Side-chain edits in a minibinder for shikimate kinase

The target is a shikimate kinase from the Bacillaceae, an enzyme that phosphorylates shikimate on the way to the aromatic amino acids. The site combines several loops with their neighbouring helices, and it presents nonpolar patches among many charged side chains.

Target sequence: MKAIYLTGFMGAGKTTIGENLAKELNLPVLDTDQQIEKKLNMTIKEIFTNHGEGFFRKEETNILKELPTDDVIITTGGGIVINAENRDWMKKHGYVISLHADLDIIYERVHTDTNRPLASKKTKAELTDMYLSRESFYQDCTFLIETSNKCIEDIVNEIKTRLKYKGFGNK

The binder is an 85-residue protein with three helices and a C-terminal loop.

Starting sequence: SELRRVIAQSLRNADEIYAIFQEAERTGDPALHQKASDLFGEESQFLKAYAKTVSPDEAARVKKLIDDIFDYLAPFFGYDEYKNQ

Computed backbone of the complex, before any changes:
Amino acid sequence: MKAIYLTGFMGAGKTTIGENLAKELNLPVLDTDQQIEKKLNMTIKEIFTNHGEGFFRKEETNILKELPTDDVIITTGGGIVINAENRDWMKKHGYVISLHADLDIIYERVHTDTNRPLASKKTKAELTDMYLSRESFYQDCTFLIETSNKCIEDIVNEIKTRLKYKGFGNK
Amino acid sequence: SELRRVIAQSLRNADEIYAIFQEAERTGDPALHQKASDLFGEESQFLKAYAKTVSPDEAARVKKLIDDIFDYLAPFFGYDEYKNQ
């Protein structure tokens, strides 16, 4: 069975949905950022602050190609879609599921997060502009899933139904 | 104090970097994105070097400042700090 790639803007629930989908499909889940951290023995913050964004983007593409392309769910960082090479790879080797949450919900998470004091300074208009600048990249996918106002079970069942329609699980 | 002045200047620099990233997104200009990304790298390197010249308690505050600035700019890098939620 081809890989399942989960993409989406910040706060879309990629990790939680990925873990629940993996349980339902009896598949492993691998996260690209975690795998980069394992490979380099550095946190993402350390990679950016020590080596810069260009280095991280190269490692992001490398890890995507190094990870399995069968019998796996791969959760991705929100910026992985900006590079067309990454989008093309994911479409060629698997099903690309883009998760979308209402920006109001994402804004409330960012705005009220006391653990990230500078991040709470962002306005909803700023987050909207950021999303709109990337929207076409998230839409470059097998199918898009709206996650707002749905429980995890319903989201996972919708994903399973849409995957089956696309041929997932066929020999 | 010198630490207070460094922190204040770094926060002003972070706001300037943020504004350049916003303009890069509005225009679709990869050169502006690269400029902002390079400025963040330079700020990070400066703060790390500064942290080596101060007490351990002050160095911890500077390390937290670097982390806070990264978190502030993280969405422009597409880093999803909320995916574990």
């Amino acid at each position: 069975m081809k890989a399942i790639y989960l993409t989406g803007f910040m706060g879309a629930g990629k990790t939680t949905i990925g873990e629940n989908l993996a349980k339902e499909l009896n598949l492993p889940v691998l996260d690209t950022d975690q795998q980069i951290e394992k490979k380099l023995n550095m946190t993402i913050k350390e990679i950016f602050t020590n080596h810069g964004e260009g280095f991280f983007r190269k490692e992001e593409t490398n890890i995507l190609k190094e990870l399995p392309t069968d019998d796996v769910i791969i959760t991705t960082g929100g910026g992985i879609v900006i590079n067309a090479e990454n989008r093309d790879w994911m479409k060629k080797h698997g099903y690309v599921i883009s998760l979308h949450a209402d920006l109001d919900i994402i804004y409330e998470r960012v705005h009220t997060d006391t653990n990230r004091p500078l991040a709470s300074k962002k306005t909803k208009a700023e987050l909207t502009d950021m999303y709109l600048s990337r929207e076409s990249f998230y839409q470059d996918c097998t199918f898009l899933i709206e996650t707002s106002n749905k429980c995890i079970e319903d989201i996972v069942n919708e994903i399973k139904t849409r995957l089956k329609y696309k041929g997932f699980g066929n020999k | 104090s010198e630490l207070r002045r460094v922190i204040a200047q770094s926060l002003r620099n972070a706001d300037e970097i943020y504004a350049i990233f916003q303009e890069a997104e509005r225009t679709g200009d990869p050169a502006l994105h690269q400029k902002a990304s390079d400025l963040f790298g330079e700020e990070s390197q400066f703060l790390k070097a500064y942290a080596k010249t101060v007490s351990p308690d002050e160095a911890a505050r500077v390390k937290k400042l670097i982390d806070d600035i990264f978190d502030y700019l993280a969405p422009f890098f597409g880093y999803d700090e909320y995916k574990n939620q």

All structures and binding effects described here are model predictions, and experiments might show something different. Each trial edits the best design so far, called the parent. Target residues are labelled as such, and all others belong to the binder.

1. D68S shortens an aspartate in helix 3 that rests against target P117 and L118. Scoring of D68S places its predicted binding level with the parent, so the starting design is kept. The serine only grazes target L118, while F40 gains contact with target F48. The aspartate's charge probably contributes little beside this nonpolar patch.

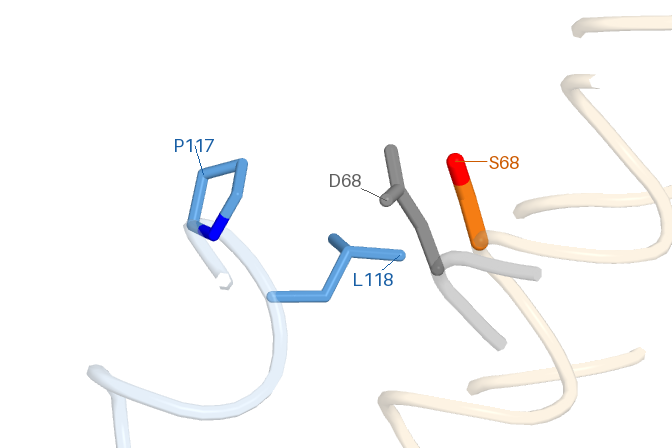
D68S beside target P117 and L118, with the old side chain in gray, the new one in orange and target residues in blue. Each close-up shows one of several predicted models, with close polar atoms joined by dashes; some don't hold up in repeat predictions, and the text doesn't count them.

2. K64I and Y72W both alter helix 3, where K64 brushes target P117, and Y72 lies against target L118 and hydrogen-bonds through its backbone to target K122. The pair leaves predicted affinity lower and is dropped. I64 makes no lasting contact, and W72 keeps target L118 but loses the hydrogen bond. Several contacts of the binder's loop also disappear. The larger ring may shift the binder's seating, although either edit could be responsible.

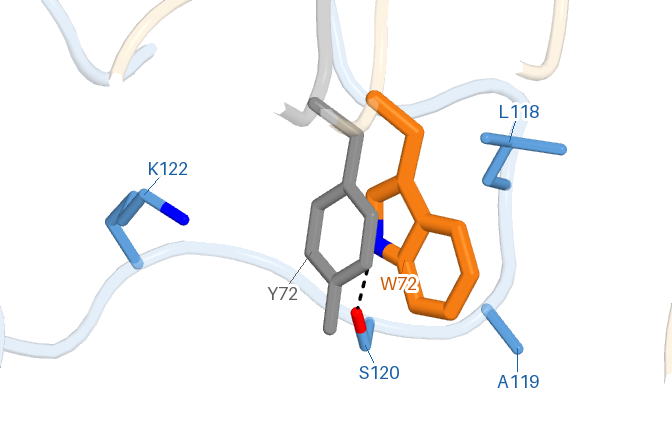
Y72W with target L118, A119, S120 and K122.

3. Q85M replaces the last residue, whose backbone hydrogen-bonds to target T16. With Q85M, the binder is predicted to bind just as tightly, and the parent stands. The methionine gives up that bond and lies against target R109. A chain end is often mobile, which may explain why the exchange matters so little.

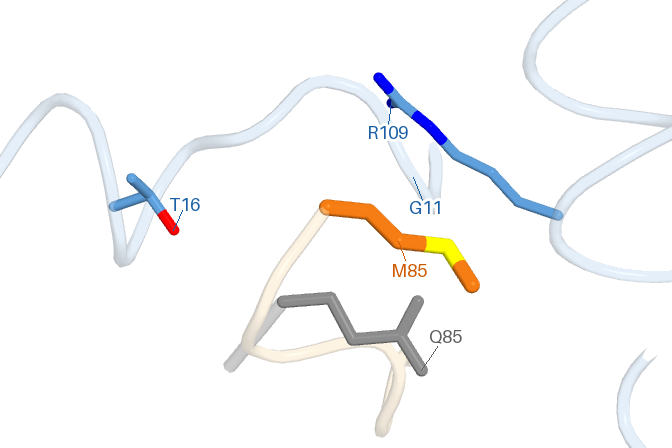
Q85M with target G11, T16 and R109.

4. L11E adds a charge where helix 1 meets target L118, and D67N removes one where helix 3 meets target K45. When both are introduced, modelled binding holds steady, and neither is retained. Each new side chain keeps its predecessor's partner, though K83 loses a backbone bond to target T15 and a salt bridge to target D33. The edited positions seem undemanding, perhaps because side chains of similar size can make much the same contact.

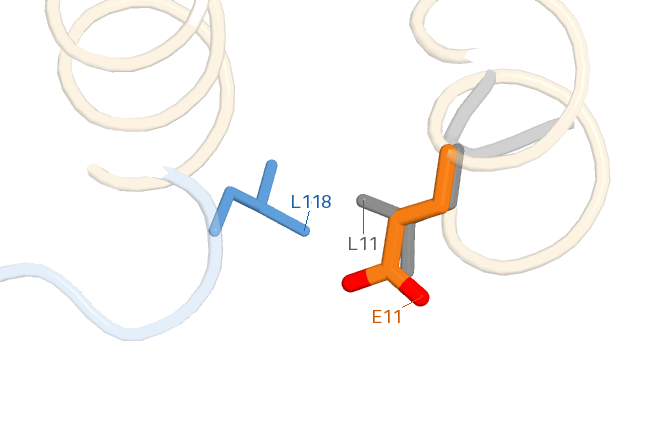
L11E beside target L118.

5. E81I replaces a loop glutamate that meets target R116 through a salt bridge, side-chain contact and a backbone hydrogen bond. Once E81I is introduced, the design becomes a tighter binder in the model, and it is the new parent. The isoleucine loses the salt bridge but keeps the other interactions and reaches target M10. Nearby, Y82 and K83 gain hydrogen bonds to the backbone of target R109 and T76 respectively, while some other contacts lapse. A nonpolar side chain probably suits this spot because it can lie along the arginine's hydrocarbon stem without the cost of stripping water from a carboxylate.

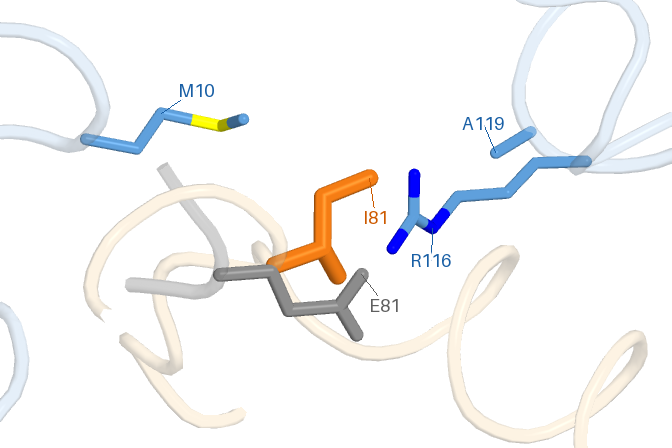
E81I with target M10, R116 and A119.

6. G78F and Y82I both alter the loop. The binder's G78 pairs backbone to backbone with target G78 and G79. Y82 touches target M10, R109, V110, D113 and R116, with hydrogen bonds to target R109 and D113. Predicted binding falls below that of the parent, and the pair is discarded. F78 adds contacts, including target I82 and R134, but loses the backbone bond to target G78. The binder's I82 touches target G11, R109 and V110 without hydrogen bonding. Such a close approach of backbones plausibly favors glycine, but this trial cannot separate the edits.

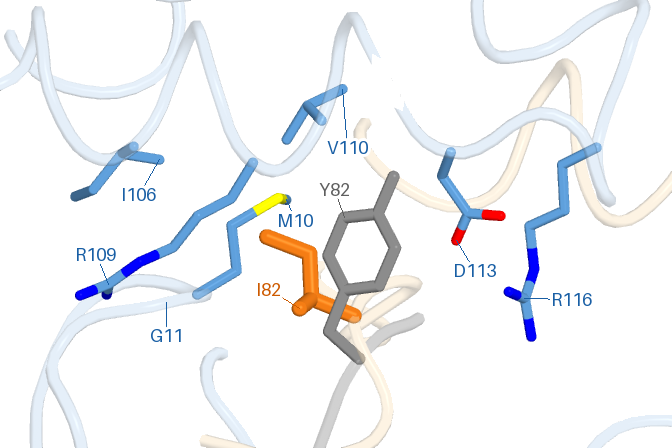
Y82I among target residues including M10, R109, V110, D113 and R116.

7. E25A trims a helix 1 glutamate that touches target M130 and S133 and forms a salt bridge with target R134. It would seem that E25A leaves computed affinity where it was, so the parent is unchanged. The alanine just reaches target S133, and Y18 regains a hydrogen bond to target E126. Surface salt bridges often yield little net energy, and alanine's preference for helices may offset whatever is lost.

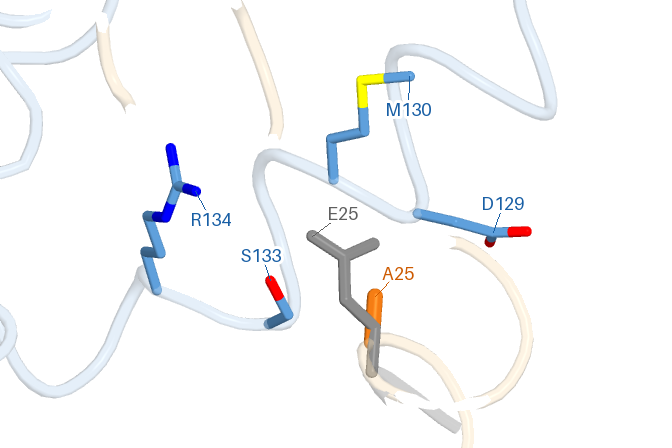
E25A with target D129, M130, S133 and R134.

8. D71Q and F76W change helix 3. D71 forms salt bridges with target K45 and R116, while F76 rests on target M130 and bonds through its backbone to target R134. With these edits, the binder is predicted to bind far less tightly, and they are set aside. Q71 hydrogen-bonds to target R116 but cannot form either salt bridge. W76 keeps the old contacts, although E25 loses its bridge to target R134. Removing a negative charge from between positive ones is a likely cause, and crowding by the tryptophan may contribute.

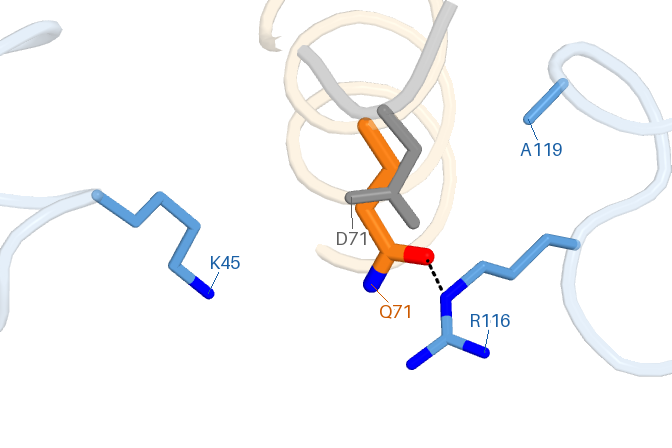
D71Q with target K45, R116 and A119.

9. Q22L is combined with E25A in helix 1. Q22 only skims target E126, and E25 contacts target M130, S133 and R134. When the pair is introduced, predicted binding improves, and both edits join E81I in the new parent. L22 settles against target E126, A25 lightly touches target D129 and S133, and R26 gains a salt bridge with target D129. Because E25A alone made no clear difference to the same parent, the gain points to Q22L, at least alongside A25. Leucine probably covers the hydrocarbon part of the target glutamate better than glutamine does.

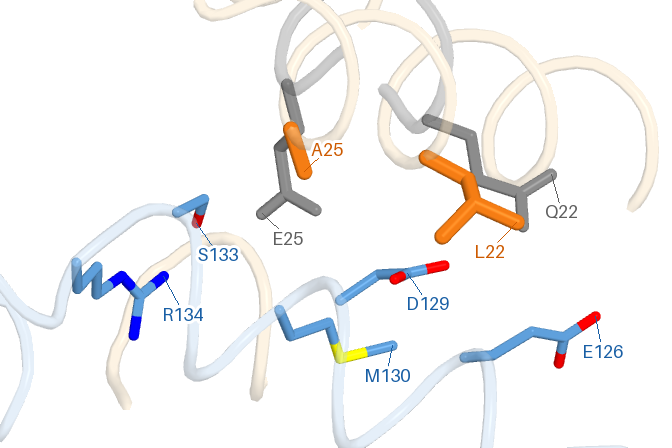
Q22L and E25A with target E126, D129, M130, S133 and R134.

10. A25G removes the methyl group near target D129 and S133, and D68I replaces the aspartate lying against target P117. Once they are introduced, the design is expected to be a weaker binder, and the parent stays. I68 touches both target P117 and L118, G25 only grazes target S133, and R26 no longer lies closely against target D129. Glycine tends to loosen a helix, and branched isoleucine may fit awkwardly despite its added contact. Either could account for the decline.

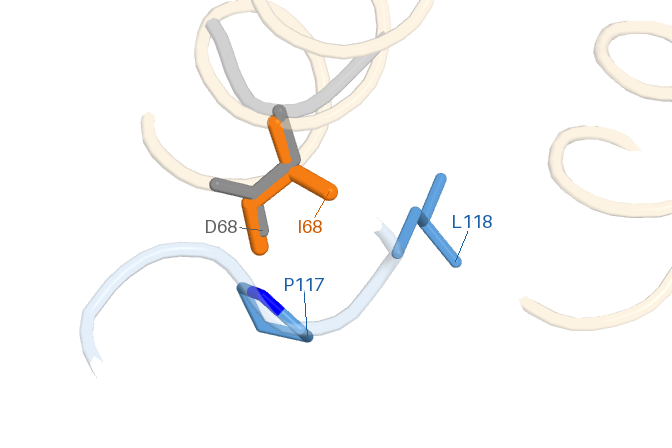
D68I beside target P117 and L118.

11. R26A removes the arginine paired with target D129, and F70D replaces a helix 3 ring that sits against target K45 and F48. The prediction places this variant far below the parent, and it is discarded. The model cannot position the binder reliably, so no new contacts can be described. Putting a carboxylate against the target's phenylalanine is probably costly, but the missing arginine may share the blame.

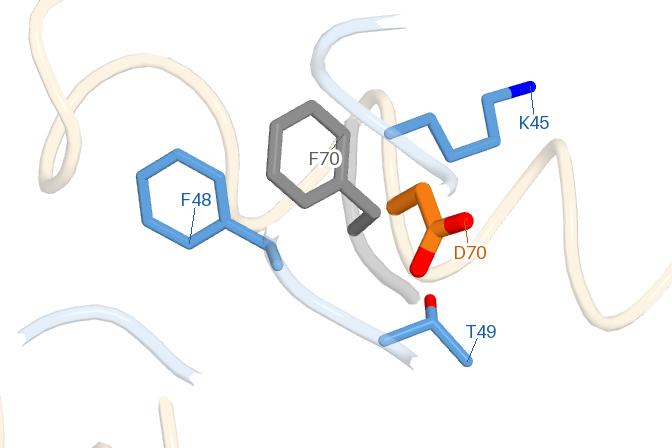
F70D with target K45, F48 and T49.

12. E23Q changes a helix 1 residue with no consistent target contact, and I81P changes the loop residue lying against target R116. Together they appear to leave modelled affinity unchanged, and neither is carried forward. P81 keeps both the side-chain contact and the backbone hydrogen bond with that arginine. This fits the idea that position 81 benefits from a compact nonpolar residue, without needing isoleucine's exact shape.

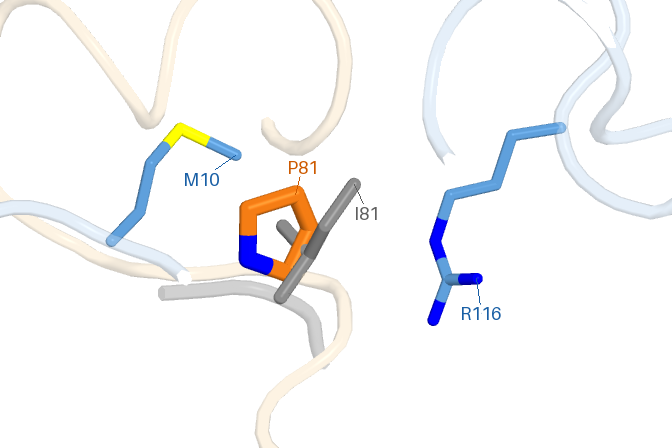
I81P with target M10 and R116.

13. D68E lengthens the acidic side chain next to target P117. With D68E, the binder is expected to hold the target about as tightly, so the parent remains. The glutamate leaves target P117 and makes only glancing contact with target L118. Since serine was also tolerated here, close contact from position 68 seems dispensable.

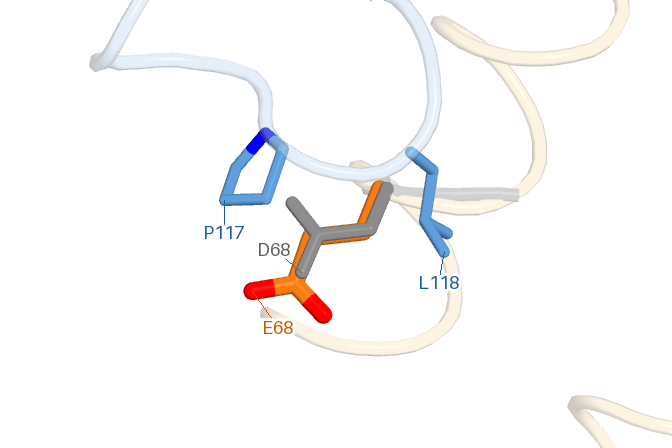
D68E beside target P117 and L118.

14. F70W enlarges the ring against target K45 and F48. F77V shrinks another helix 3 residue, which touches target F48 and E53 and bonds through its backbone to target R57. When both are introduced, computed binding holds steady, and the parent is kept. W70 retains its partners and adds target I44, while V77 preserves the phenylalanine's interactions. The patch seems to accept hydrophobic side chains of different sizes, although a gain at one position could be masking a loss at the other.

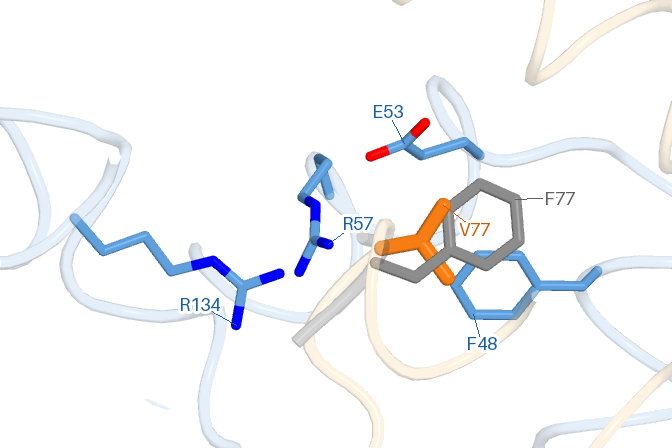
F77V with target F48, E53, R57 and R134.

15. Y82N replaces the loop tyrosine that touches target M10, R109, V110 and D113 and hydrogen-bonds to target R109 and D113. Once Y82N is introduced, predicted binding is neither tighter nor weaker, and the edit is not retained. The asparagine only brushes target R109, V110 and D113, and the binder's G78 loses its bond to target G79. The contacts do not explain this tolerance. It does hint that G78F was the costlier edit in trial 6, though isoleucine at 82 was never tested alone.

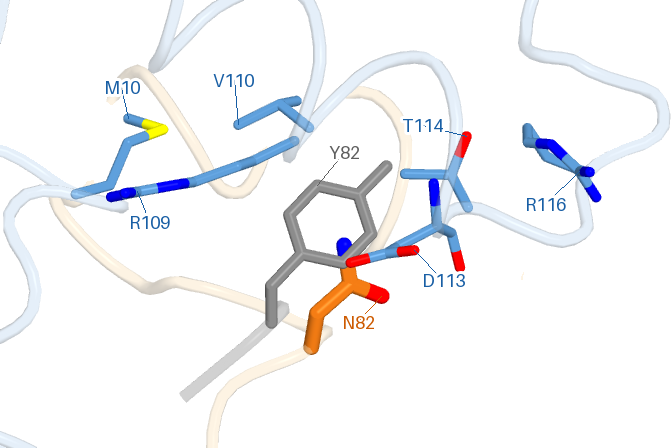
Y82N among target residues including M10, R109, V110 and D113.

16. Q45S and K48M alter helix 2, where both old side chains hydrogen-bond to the backbone of target T49, and K48 also bonds to target N50. Scoring puts the pair level with the parent in predicted binding, so the parent stands. S45 loses regular contact, M48 lies against target T49 and N50, and S44 picks up a bond to the backbone of target T49. The original bonds may be worth little in competition with water, or the new contacts may compensate.

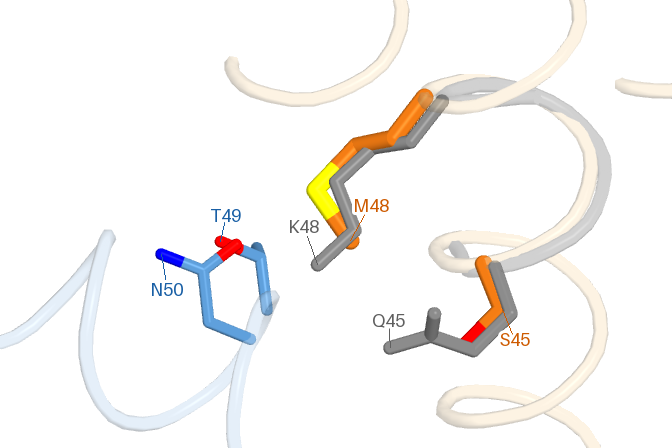
Q45S and K48M with target T49 and N50.

The best design is the one from trial 9, carrying Q22L, E25A and E81I. Its predicted binding is far better than that of the starting design, and its interface is modelled with confidence.

Final sequence: SELRRVIAQSLRNADEIYAIFLEAARTGDPALHQKASDLFGEESQFLKAYAKTVSPDEAARVKKLIDDIFDYLAPFFGYDIYKNQ

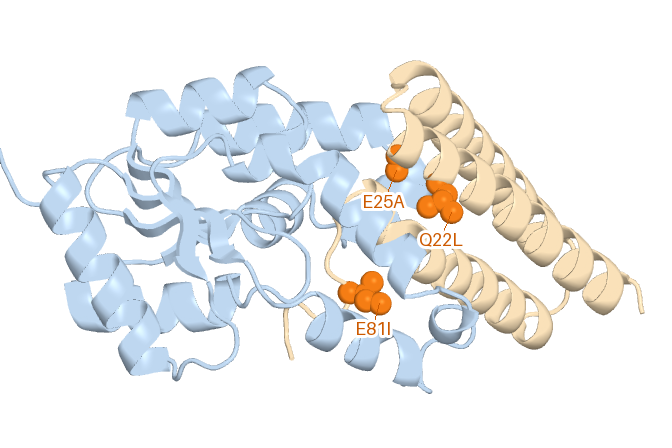
The whole final complex, with the target in pale blue, the binder in pale orange and the side chains changed by Q22L, E25A and E81I as orange spheres.

Against this target, the predictions favor nonpolar side chains laid along charged target residues: leucine at 22 against target E126, and isoleucine or proline at 81 against target R116. Alanine at 25 accompanies the leucine, with R26 paired to target D129. Helix 3 appears to carry much of the interface. The favored arrangement has hydrophobic residues at 70 and 77 around target F48, aspartate at 71 between target K45 and R116, tyrosine at 72 on target L118, and phenylalanine at 76 on target M130. Glycine at 78 then lets the loop pair with the target's backbone. Positions 11, 45, 48, 67 and 85 allow some latitude, as do 68 and 82 for the polar replacements tried.

The predictions weigh most heavily against an acid at 70 combined with loss of R26, and against a neutral residue at 71 combined with a larger ring at 76. They also suggest avoiding tryptophan at 72, bulk at 78 and glycine at 25, although each was tested only alongside another edit.